# Designing a minibinder for a YdhG-like protein

The target is a YdhG-like domain-containing protein from Microbacterium.

Target sequence: MGTIDDYLTDLDAADRAVIDRVYAIATEEVPDAEQGKGYGMPALVLAGKPLLSVMRAKKHIGVYPFSPEAVAAVAGLLDGHPDISVDKGTIRFQPEHPLPEDAVRALVRARVAQIDAA

Starting binder sequence: GLDLEEIAEEMLAVSFELASYAPGLTPYFEYFMEVALEAIEMGVSTSFLQKILSEMEELRKEVKRRGKADEKEVRRRVLYLVSLLKKAIRQ

This is the structural model for those sequences.
Amino acid sequence: MGTIDDYLTDLDAADRAVIDRVYAIATEEVPDAEQGKGYGMPALVLAGKPLLSVMRAKKHIGVYPFSPEAVAAVAGLLDGHPDISVDKGTIRFQPEHPLPEDAVRALVRARVAQIDAA
Amino acid sequence: GLDLEEIAEEMLAVSFELASYAPGLTPYFEYFMEVALEAIEMGVSTSFLQKILSEMEELRKEVKRRGKADEKEVRRRVLYLVSLLKKAIRQ
Repeated sequence: MGTIDDYLTDLDAADRAVIDRVYAIATEEVPDAEQGKGYGMPALVLAGKPLLSVMRAKKHIGVYPFSPEAVAAVAGLLDGHPDISVDKGTIRFQPEHPLPEDAVRALVRARVAQIDAA
Repeated sequence: GLDLEEIAEEMLAVSFELASYAPGLTPYFEYFMEVALEAIEMGVSTSFLQKILSEMEELRKEVKRRGKADEKEVRRRVLYLVSLLKKAIRQ
């Protein structure tokens, strides 16, 4: 059982569903990504590098593409969405207002491009 | 003040930003976070973790002000903070 699968097992159903959706979209974009760890967190890993971690915090769900540049690249797609905040390297959202699917895909694509160029 | 989760998120944000200025030091920021998360799991005090975060914030401020990282200095300071975290875990 993978690191993300173990993490999801411990979440309540509402948080699990929201976070599983983000990982499902990411896996569609990057079928070769595997479960592992990045910066000590459960994460999708591609070519030995962390691709994406999504975790429930006390006040929000945090999205960590391990790249401030990838977050910056998609910030415009998040304009006007309620309860989304963007910080360097982190996107925060509420389960009631999940990330748009196109923003998730763009985020993952930006991080993949960074991983491929290394 | 910040709770443990907020401290961890701020440490991540600082680490990501520092790694962007010094990509070759990424393994040290990864190691810092691994040890910091272990310290949280082992019950190291919030006040101590906040001090560690403050040191990382000062490092970020210095790097951002200069527009680049002095990699030898940054590595030394990060590894020093790791050593403090490890000491706290052992207590």

All structures and binding effects here are computed, not measured, so experiments could tell a different story.

## Round 1

Problem: The starting binder is the first baseline. What does p.Thr26Glu, in its second helix, do?

Solution: The change is computed to be favorable and enters the baseline. Threonine only grazes the target's loop residue Tyr39, whereas the longer glutamate packs against it and forms a hydrogen bond. Binder Glu30 also gains a hydrogen bond to Tyr39's backbone. These gains apparently outweigh losing binder Glu6's salt bridge to target Lys59 and binder Glu9's packing against target His60.

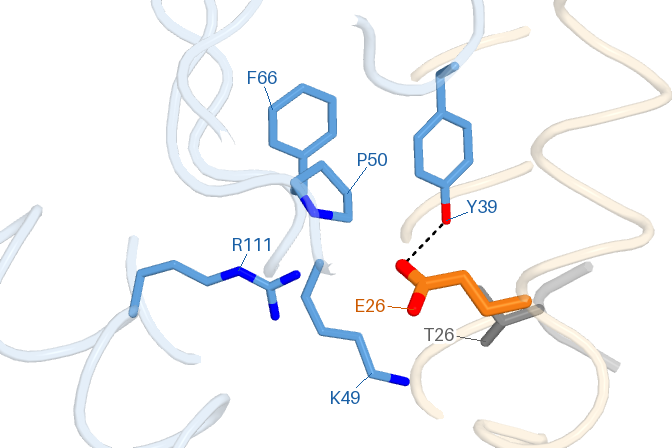
Binder p.Thr26Glu near target Tyr39, with the old side chain gray, the new one orange and target residues blue. These views use one predicted model apiece and draw its polar contacts as dashes; the text counts only contacts that most of the models share.

## Round 2

Problem: How does p.Leu37Arg, further along the second helix, compare with the baseline?

Solution: Predicted affinity is lower, so leucine stays. Leucine rests against target Gly40. Arginine keeps that contact, reaches target Met41 and hydrogen-bonds to the backbone of target Tyr39. The added contacts do not explain the decline, though confining a flexible, charged side chain may be costly.

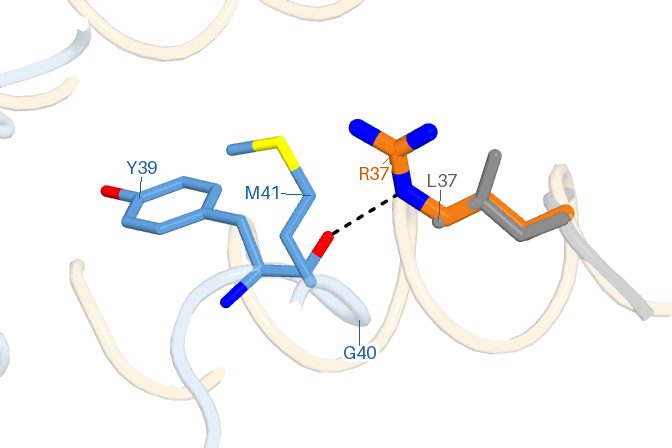
Binder p.Leu37Arg with target Tyr39, Gly40 and Met41.

## Round 3

Problem: What follows from p.Tyr21Val/p.Glu26Thr/p.Glu30Met?

Solution: This variant is less likely to bind, by the model, and is dropped. Binder position 21 makes no lasting target contact either way. Thr26 hardly reaches target Tyr39, and Met30 packs against it but loses glutamate's backbone hydrogen bond. Binder Ser20 gains a hydrogen bond to target Glu69. Weaker polar contact with Tyr39 is a plausible cause, but no single change can be blamed.

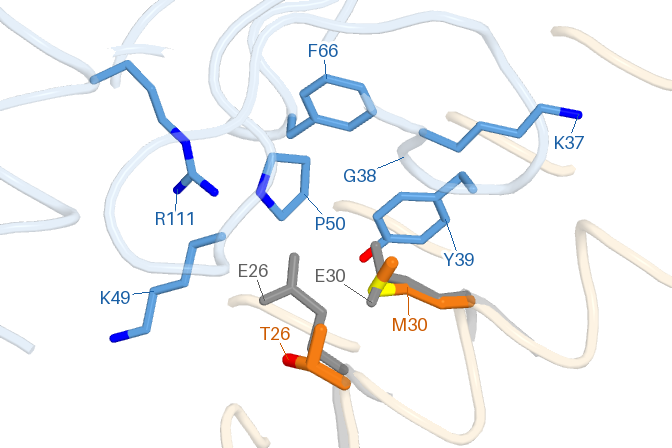
Binder p.Glu26Thr/p.Glu30Met around target Gly38 and Tyr39.

## Round 4

Problem: Does p.Ser15Ala/p.Glu26Lys/p.Glu30Asn help or hurt?

Solution: The combination is computed to be unfavorable, and the baseline stands. Binder Ala15 packs against target Tyr39 as serine does, and Asn30 preserves both glutamate's packing and its backbone hydrogen bond. Lys26, however, reverses the charge and nearly loses touch with Tyr39. That makes it the leading suspect, although this round does not isolate it.

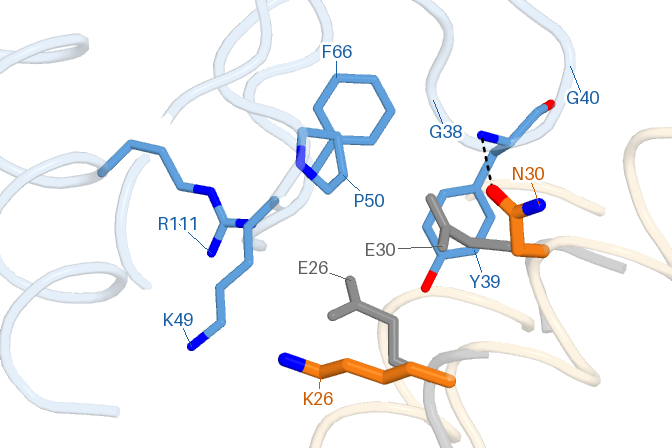
Binder p.Glu26Lys/p.Glu30Asn near target Tyr39, Lys49 and Arg111.

## Round 5

Problem: What does p.Glu30Asn do alone?

Solution: Predicted affinity is higher, and Asn30 joins the baseline. Both side chains pack against target Tyr39 and hydrogen-bond to its backbone, but a short, neutral amide may do so at less cost than a charged group. Binder Ser20 gains a hydrogen bond to target Glu69, while binder Leu12 loses its packing on Tyr39. The setback in round 4 therefore seems to lie with the other changes.

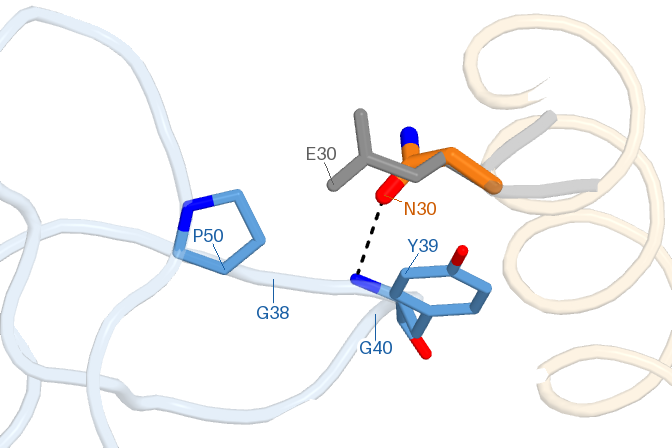
Binder p.Glu30Asn beside target Gly38, Tyr39 and Gly40.

## Round 6

Problem: What is the effect of reversing a charge in the third helix with p.Lys64Glu?

Solution: Predicted affinity is about the same, so the change is not kept. Binder Lys64 lies near the like-charged target Lys88. Glutamate removes that pairing but makes no lasting contact of its own. The repulsion is probably weak, perhaps because water screens it.

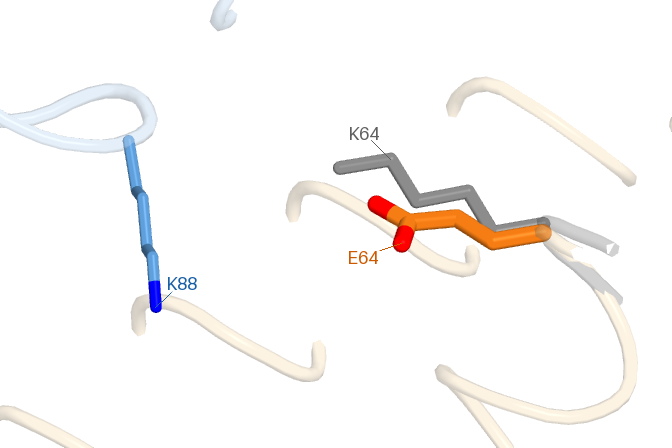
Binder p.Lys64Glu and target Lys88.

## Round 7

Problem: How does the binder fare with p.Glu26Gln, which keeps the side chain's size but removes its charge?

Solution: By the model, it is less likely to bind, so Glu26 remains. Glutamine still packs against target Tyr39 but loses the hydrogen bond, and binder Asn30 stops packing there too. A carboxylate is a stronger hydrogen-bond acceptor than an amide, which may matter in this baseline.

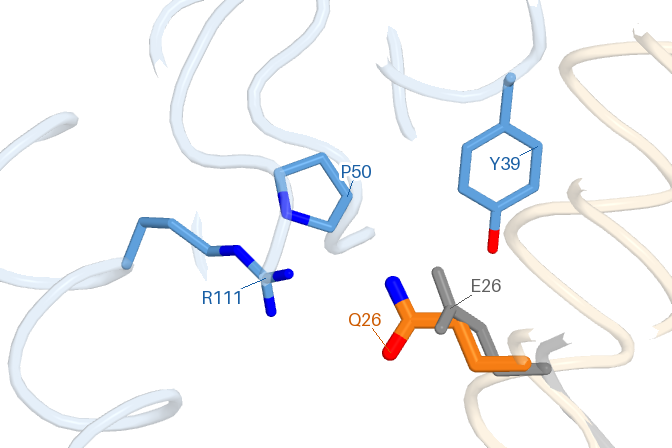
Binder p.Glu26Gln with target Tyr39, Pro50 and Arg111.

## Round 8

Problem: What happens when p.Glu17Trp puts a large aromatic residue in the first helix?

Solution: The model finds little difference, and the baseline is unchanged. Glutamate's salt bridge to target Lys88 disappears, and tryptophan merely brushes target Pro68. Binder Glu10 takes over the salt bridge and binder Ala13 packs against Lys88, which also no longer lies near binder Lys64. Meanwhile, binder Phe16 loses contact with target Gly89. The gains and losses seem to cancel.

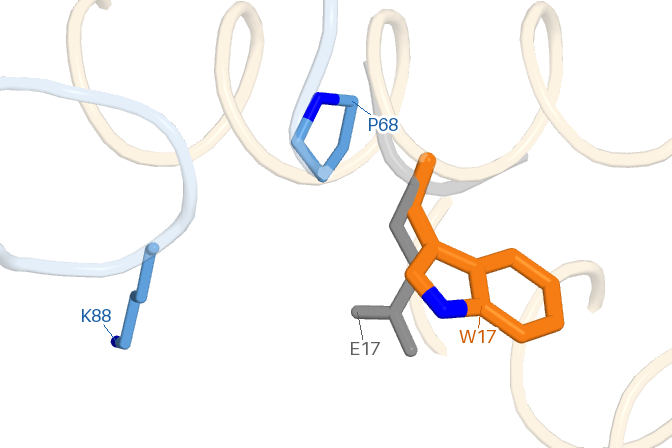
Binder p.Glu17Trp with target Pro68 and Lys88.

## Round 9

Problem: What does p.Glu5Gln do near the start of the first helix?

Solution: It is computed to be unfavorable and is discarded. Like glutamate, glutamine packs against target Ala57 and Lys58 and hydrogen-bonds to Lys58's backbone. Elsewhere, binder Asp3 pairs with target Lys59 and binder Glu9 gains contacts with target His60 and Tyr64, while binder Phe16 parts from Tyr64 and binder Ser20 from target Glu69. The contacts give no clear answer, but negative charge may suit this lysine-bearing loop.

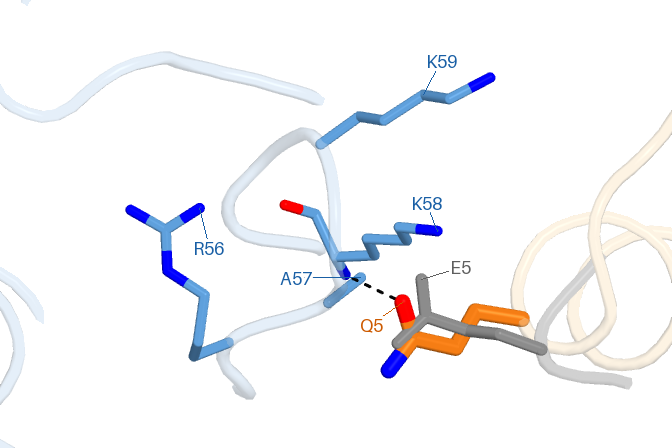
Binder p.Glu5Gln beside target Ala57, Lys58 and Lys59.

## Round 10

Problem: How does p.Glu9Leu, a hydrophobic swap one helical turn along, compare?

Solution: Predicted affinity holds roughly level, and Glu9 is retained. Glutamate hydrogen-bonds to target His60 and forms a salt bridge with target Arg92, whereas leucine packs against target Met55, Ala57 and Tyr64. Binder Glu10 picks up salt bridges to target Lys88 and Arg92, and binder Glu6 bonds to the Lys58 backbone as binder Glu5 lets go. Nonpolar packing, helped by these neighbours, appears able to replace the polar contacts.

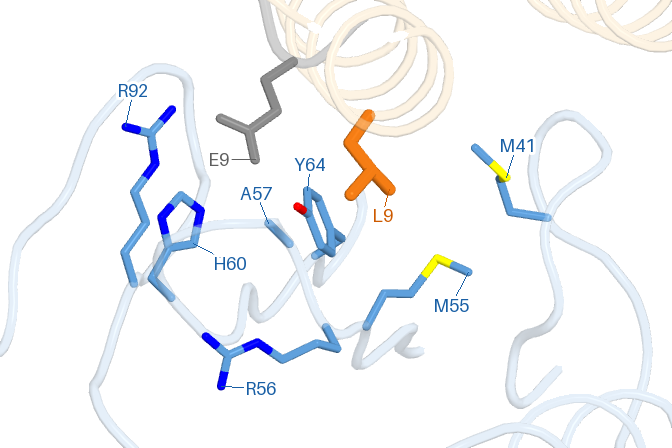
Binder p.Glu9Leu among target Met55, Ala57, His60, Tyr64 and Arg92.

## Round 11

Problem: What results from p.Glu5Asn/p.Asn30Trp/p.Glu34Tyr?

Solution: The variant is far less likely to bind, by the model, and is set aside. In the baseline, binder Glu5 holds the backbone of target Lys58, Asn30 holds that of target Tyr39, and Glu34 skims Tyr39 and Gly40. The variant cannot be placed reliably, so its contacts are unknown. Bulky rings may crowd the Tyr39 loop, and the lost charge at position 5 may contribute.

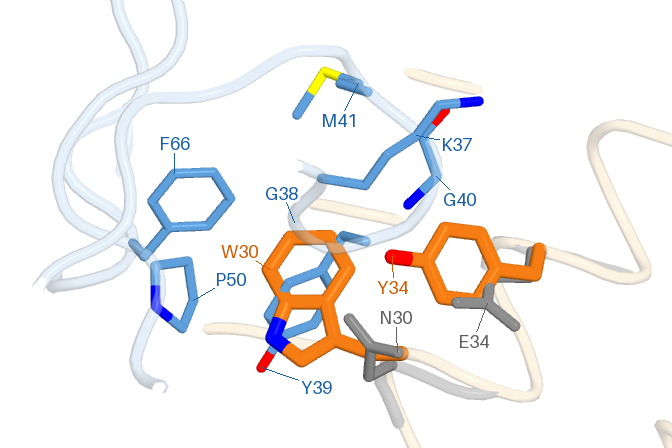
Binder p.Asn30Trp/p.Glu34Tyr, laid onto the baseline's pose, near target Tyr39 and Gly40.

## Round 12

Problem: What results from p.Glu5Asp/p.Ala13Ser/p.Tyr80Arg?

Solution: Predicted affinity is higher, and all three changes pass into the baseline. Binder Asp5 keeps the negative charge, the packing on target Ala57 and the hydrogen bond to Lys58's backbone, though it no longer packs on Lys58. Where Ala13 only grazes target Lys88, serine's hydroxyl bonds to the backbone of target Gly89. Position 80, in the fourth helix, has no lasting target contact as either residue.

Binder Asp3 and Glu9 gain the same contacts as in round 9, while Phe16 and Ser20 lose the same ones, so those shifts alone cannot explain the result. Binder Asn30 also stops packing on target Tyr39. Ser13's new bond is a plausible contributor, but the credit belongs to the set.

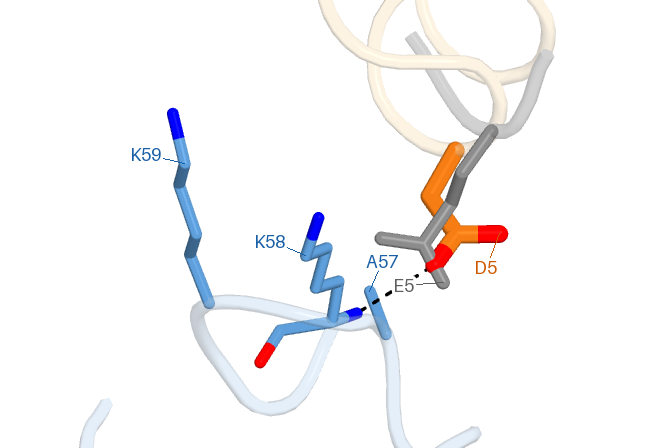
Binder p.Glu5Asp beside target Ala57, Lys58 and Lys59.

## Round 13

Problem: Does p.Phe29His, in the second helix, make a difference?

Solution: The change is computed to be roughly neutral and is not adopted. Either ring makes only glancing contact with target Tyr39, so histidine's polarity probably has little to act on.

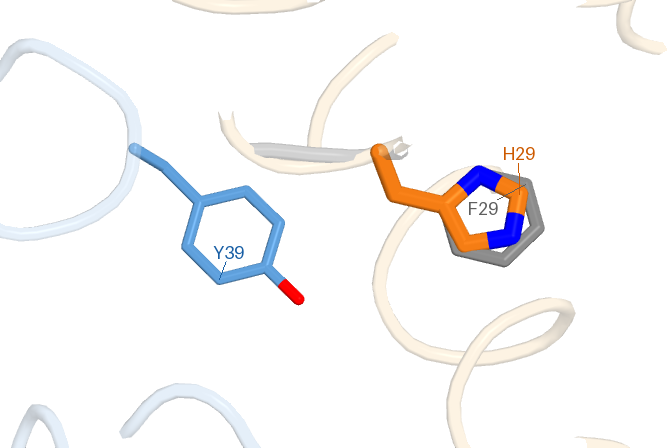
Binder p.Phe29His and target Tyr39.

## Round 14

Problem: What happens when p.Glu26Thr restores the starting residue in the present baseline?

Solution: Predicted affinity is about the same, and Glu26 stays. Threonine gives up the hydrogen bond and most of the contact with target Tyr39, and binder Ser15 loses its packing there too. The contacts do not explain the contrast with round 1. Glu26's value seems to depend on the rest of the binder, and the changes adopted since may make it less necessary.

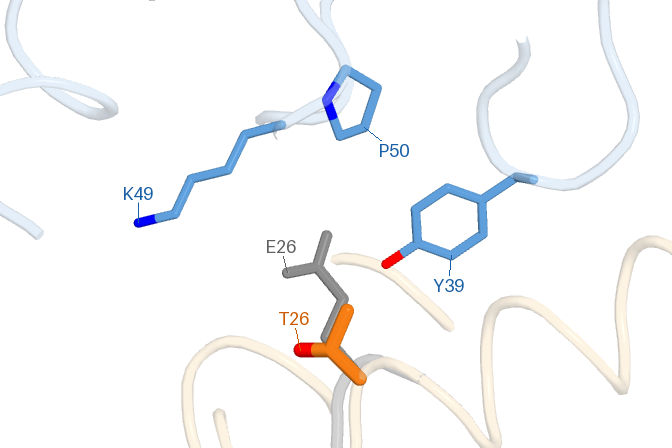
Binder p.Glu26Thr with target Tyr39, Lys49 and Pro50.

## Round 15

Problem: How does p.Glu9Tyr/p.Ala13Thr fare if read against the present baseline, as p.Glu9Tyr/p.Ser13Thr, together with p.Phe29Ser?

Solution: Predicted affinity is far lower, so the baseline stands. There, binder Glu9 hydrogen-bonds to target His60 and Tyr64, packs against them and Thr90, and pairs with Arg92. Binder Ser13 bonds to target Gly89, and Phe29 grazes target Tyr39. No dependable arrangement emerges for the variant. Since leucine is tolerated at position 9, lost charge alone is an unlikely cause. Tyrosine's bulk, threonine's branching or the loss of Phe29's ring could each contribute.

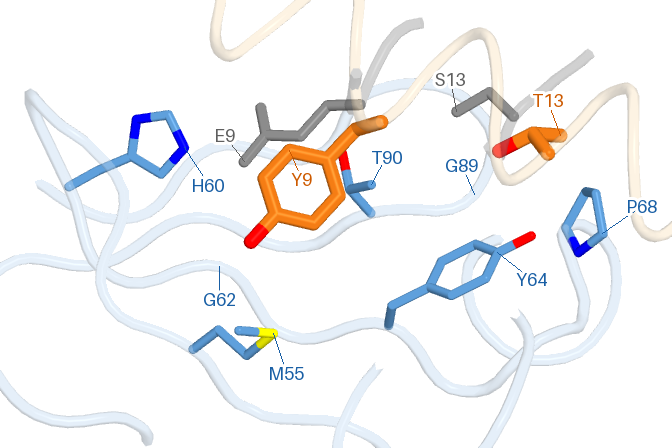
Binder p.Glu9Tyr/p.Ser13Thr near target His60, Tyr64, Gly89 and Thr90.

## Round 16

Problem: What does p.Ser15Ala, in the first helix, do alone?

Solution: The model sees essentially no difference, and serine is kept. Both small residues pack against target Tyr39, so the hydroxyl appears dispensable. This supports Lys26 as the liability in round 4, although the baseline differs.

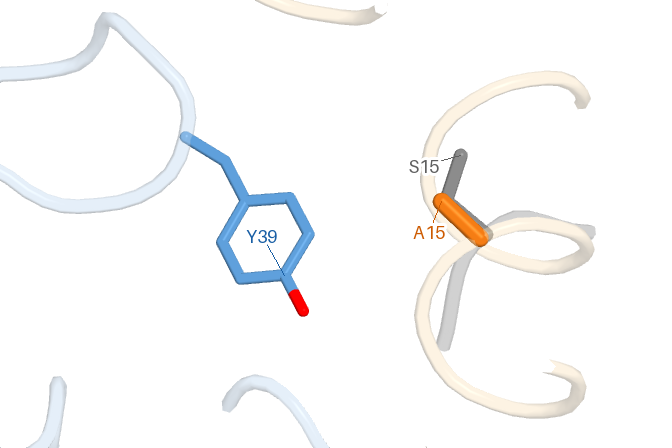
Binder p.Ser15Ala and target Tyr39.

## The final design and what the target wants

The best design comes from round 12 and carries p.Glu5Asp/p.Ala13Ser/p.Thr26Glu/p.Glu30Asn/p.Tyr80Arg. Its interface is modelled with confidence, and its predicted affinity is far higher than the starting binder's.

Final binder sequence: GLDLDEIAEEMLSVSFELASYAPGLEPYFNYFMEVALEAIEMGVSTSFLQKILSEMEELRKEVKRRGKADEKEVRRRVLRLVSLLKKAIRQ

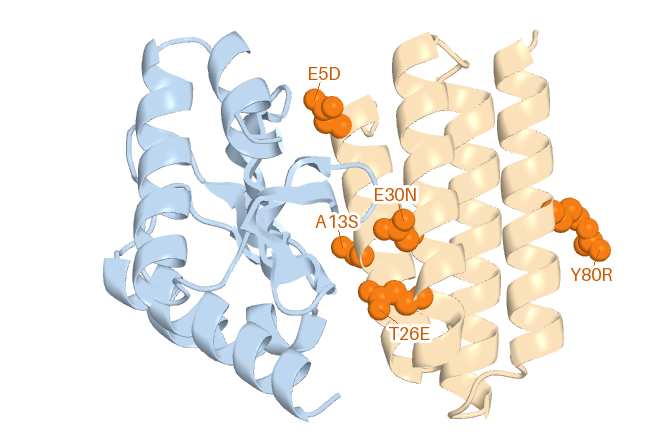
The final complex, with the target pale blue, the binder pale orange and side chains that differ from the start as orange spheres.

The predictions favor surrounding target Tyr39 with both packing and hydrogen bonds. Binder Leu12, Phe16 and Met33 supply hydrophobic contact, with Leu12 also reaching target Met41 and Tyr64, and Phe16 reaching Phe66, Pro68 and Gly89. These three positions are never varied, so their importance is inferred from structure. Small residues suit position 15, asparagine suits position 30, and leucine is preferred to arginine at 37. Glutamate is the safest choice at 26, although threonine matches it in the final design.

Along the binder's first helix and the loop before it, the predictions favor acidic residues at 3 and 5 facing target Lys58 and Lys59. Position 9 accepts glutamate for target His60, Tyr64 and Arg92, or leucine for nearby nonpolar surface. Serine at 13 reaches target Gly89, though its benefit is never isolated.

The model disfavors glutamine at 5 or 26, and probably lysine at 26. Large aromatics at 9, 30 and 34 warrant caution, since they appear only in combinations with sharply lower predicted affinity. The single changes tried at 17, 29 and 64 offer no computed gain.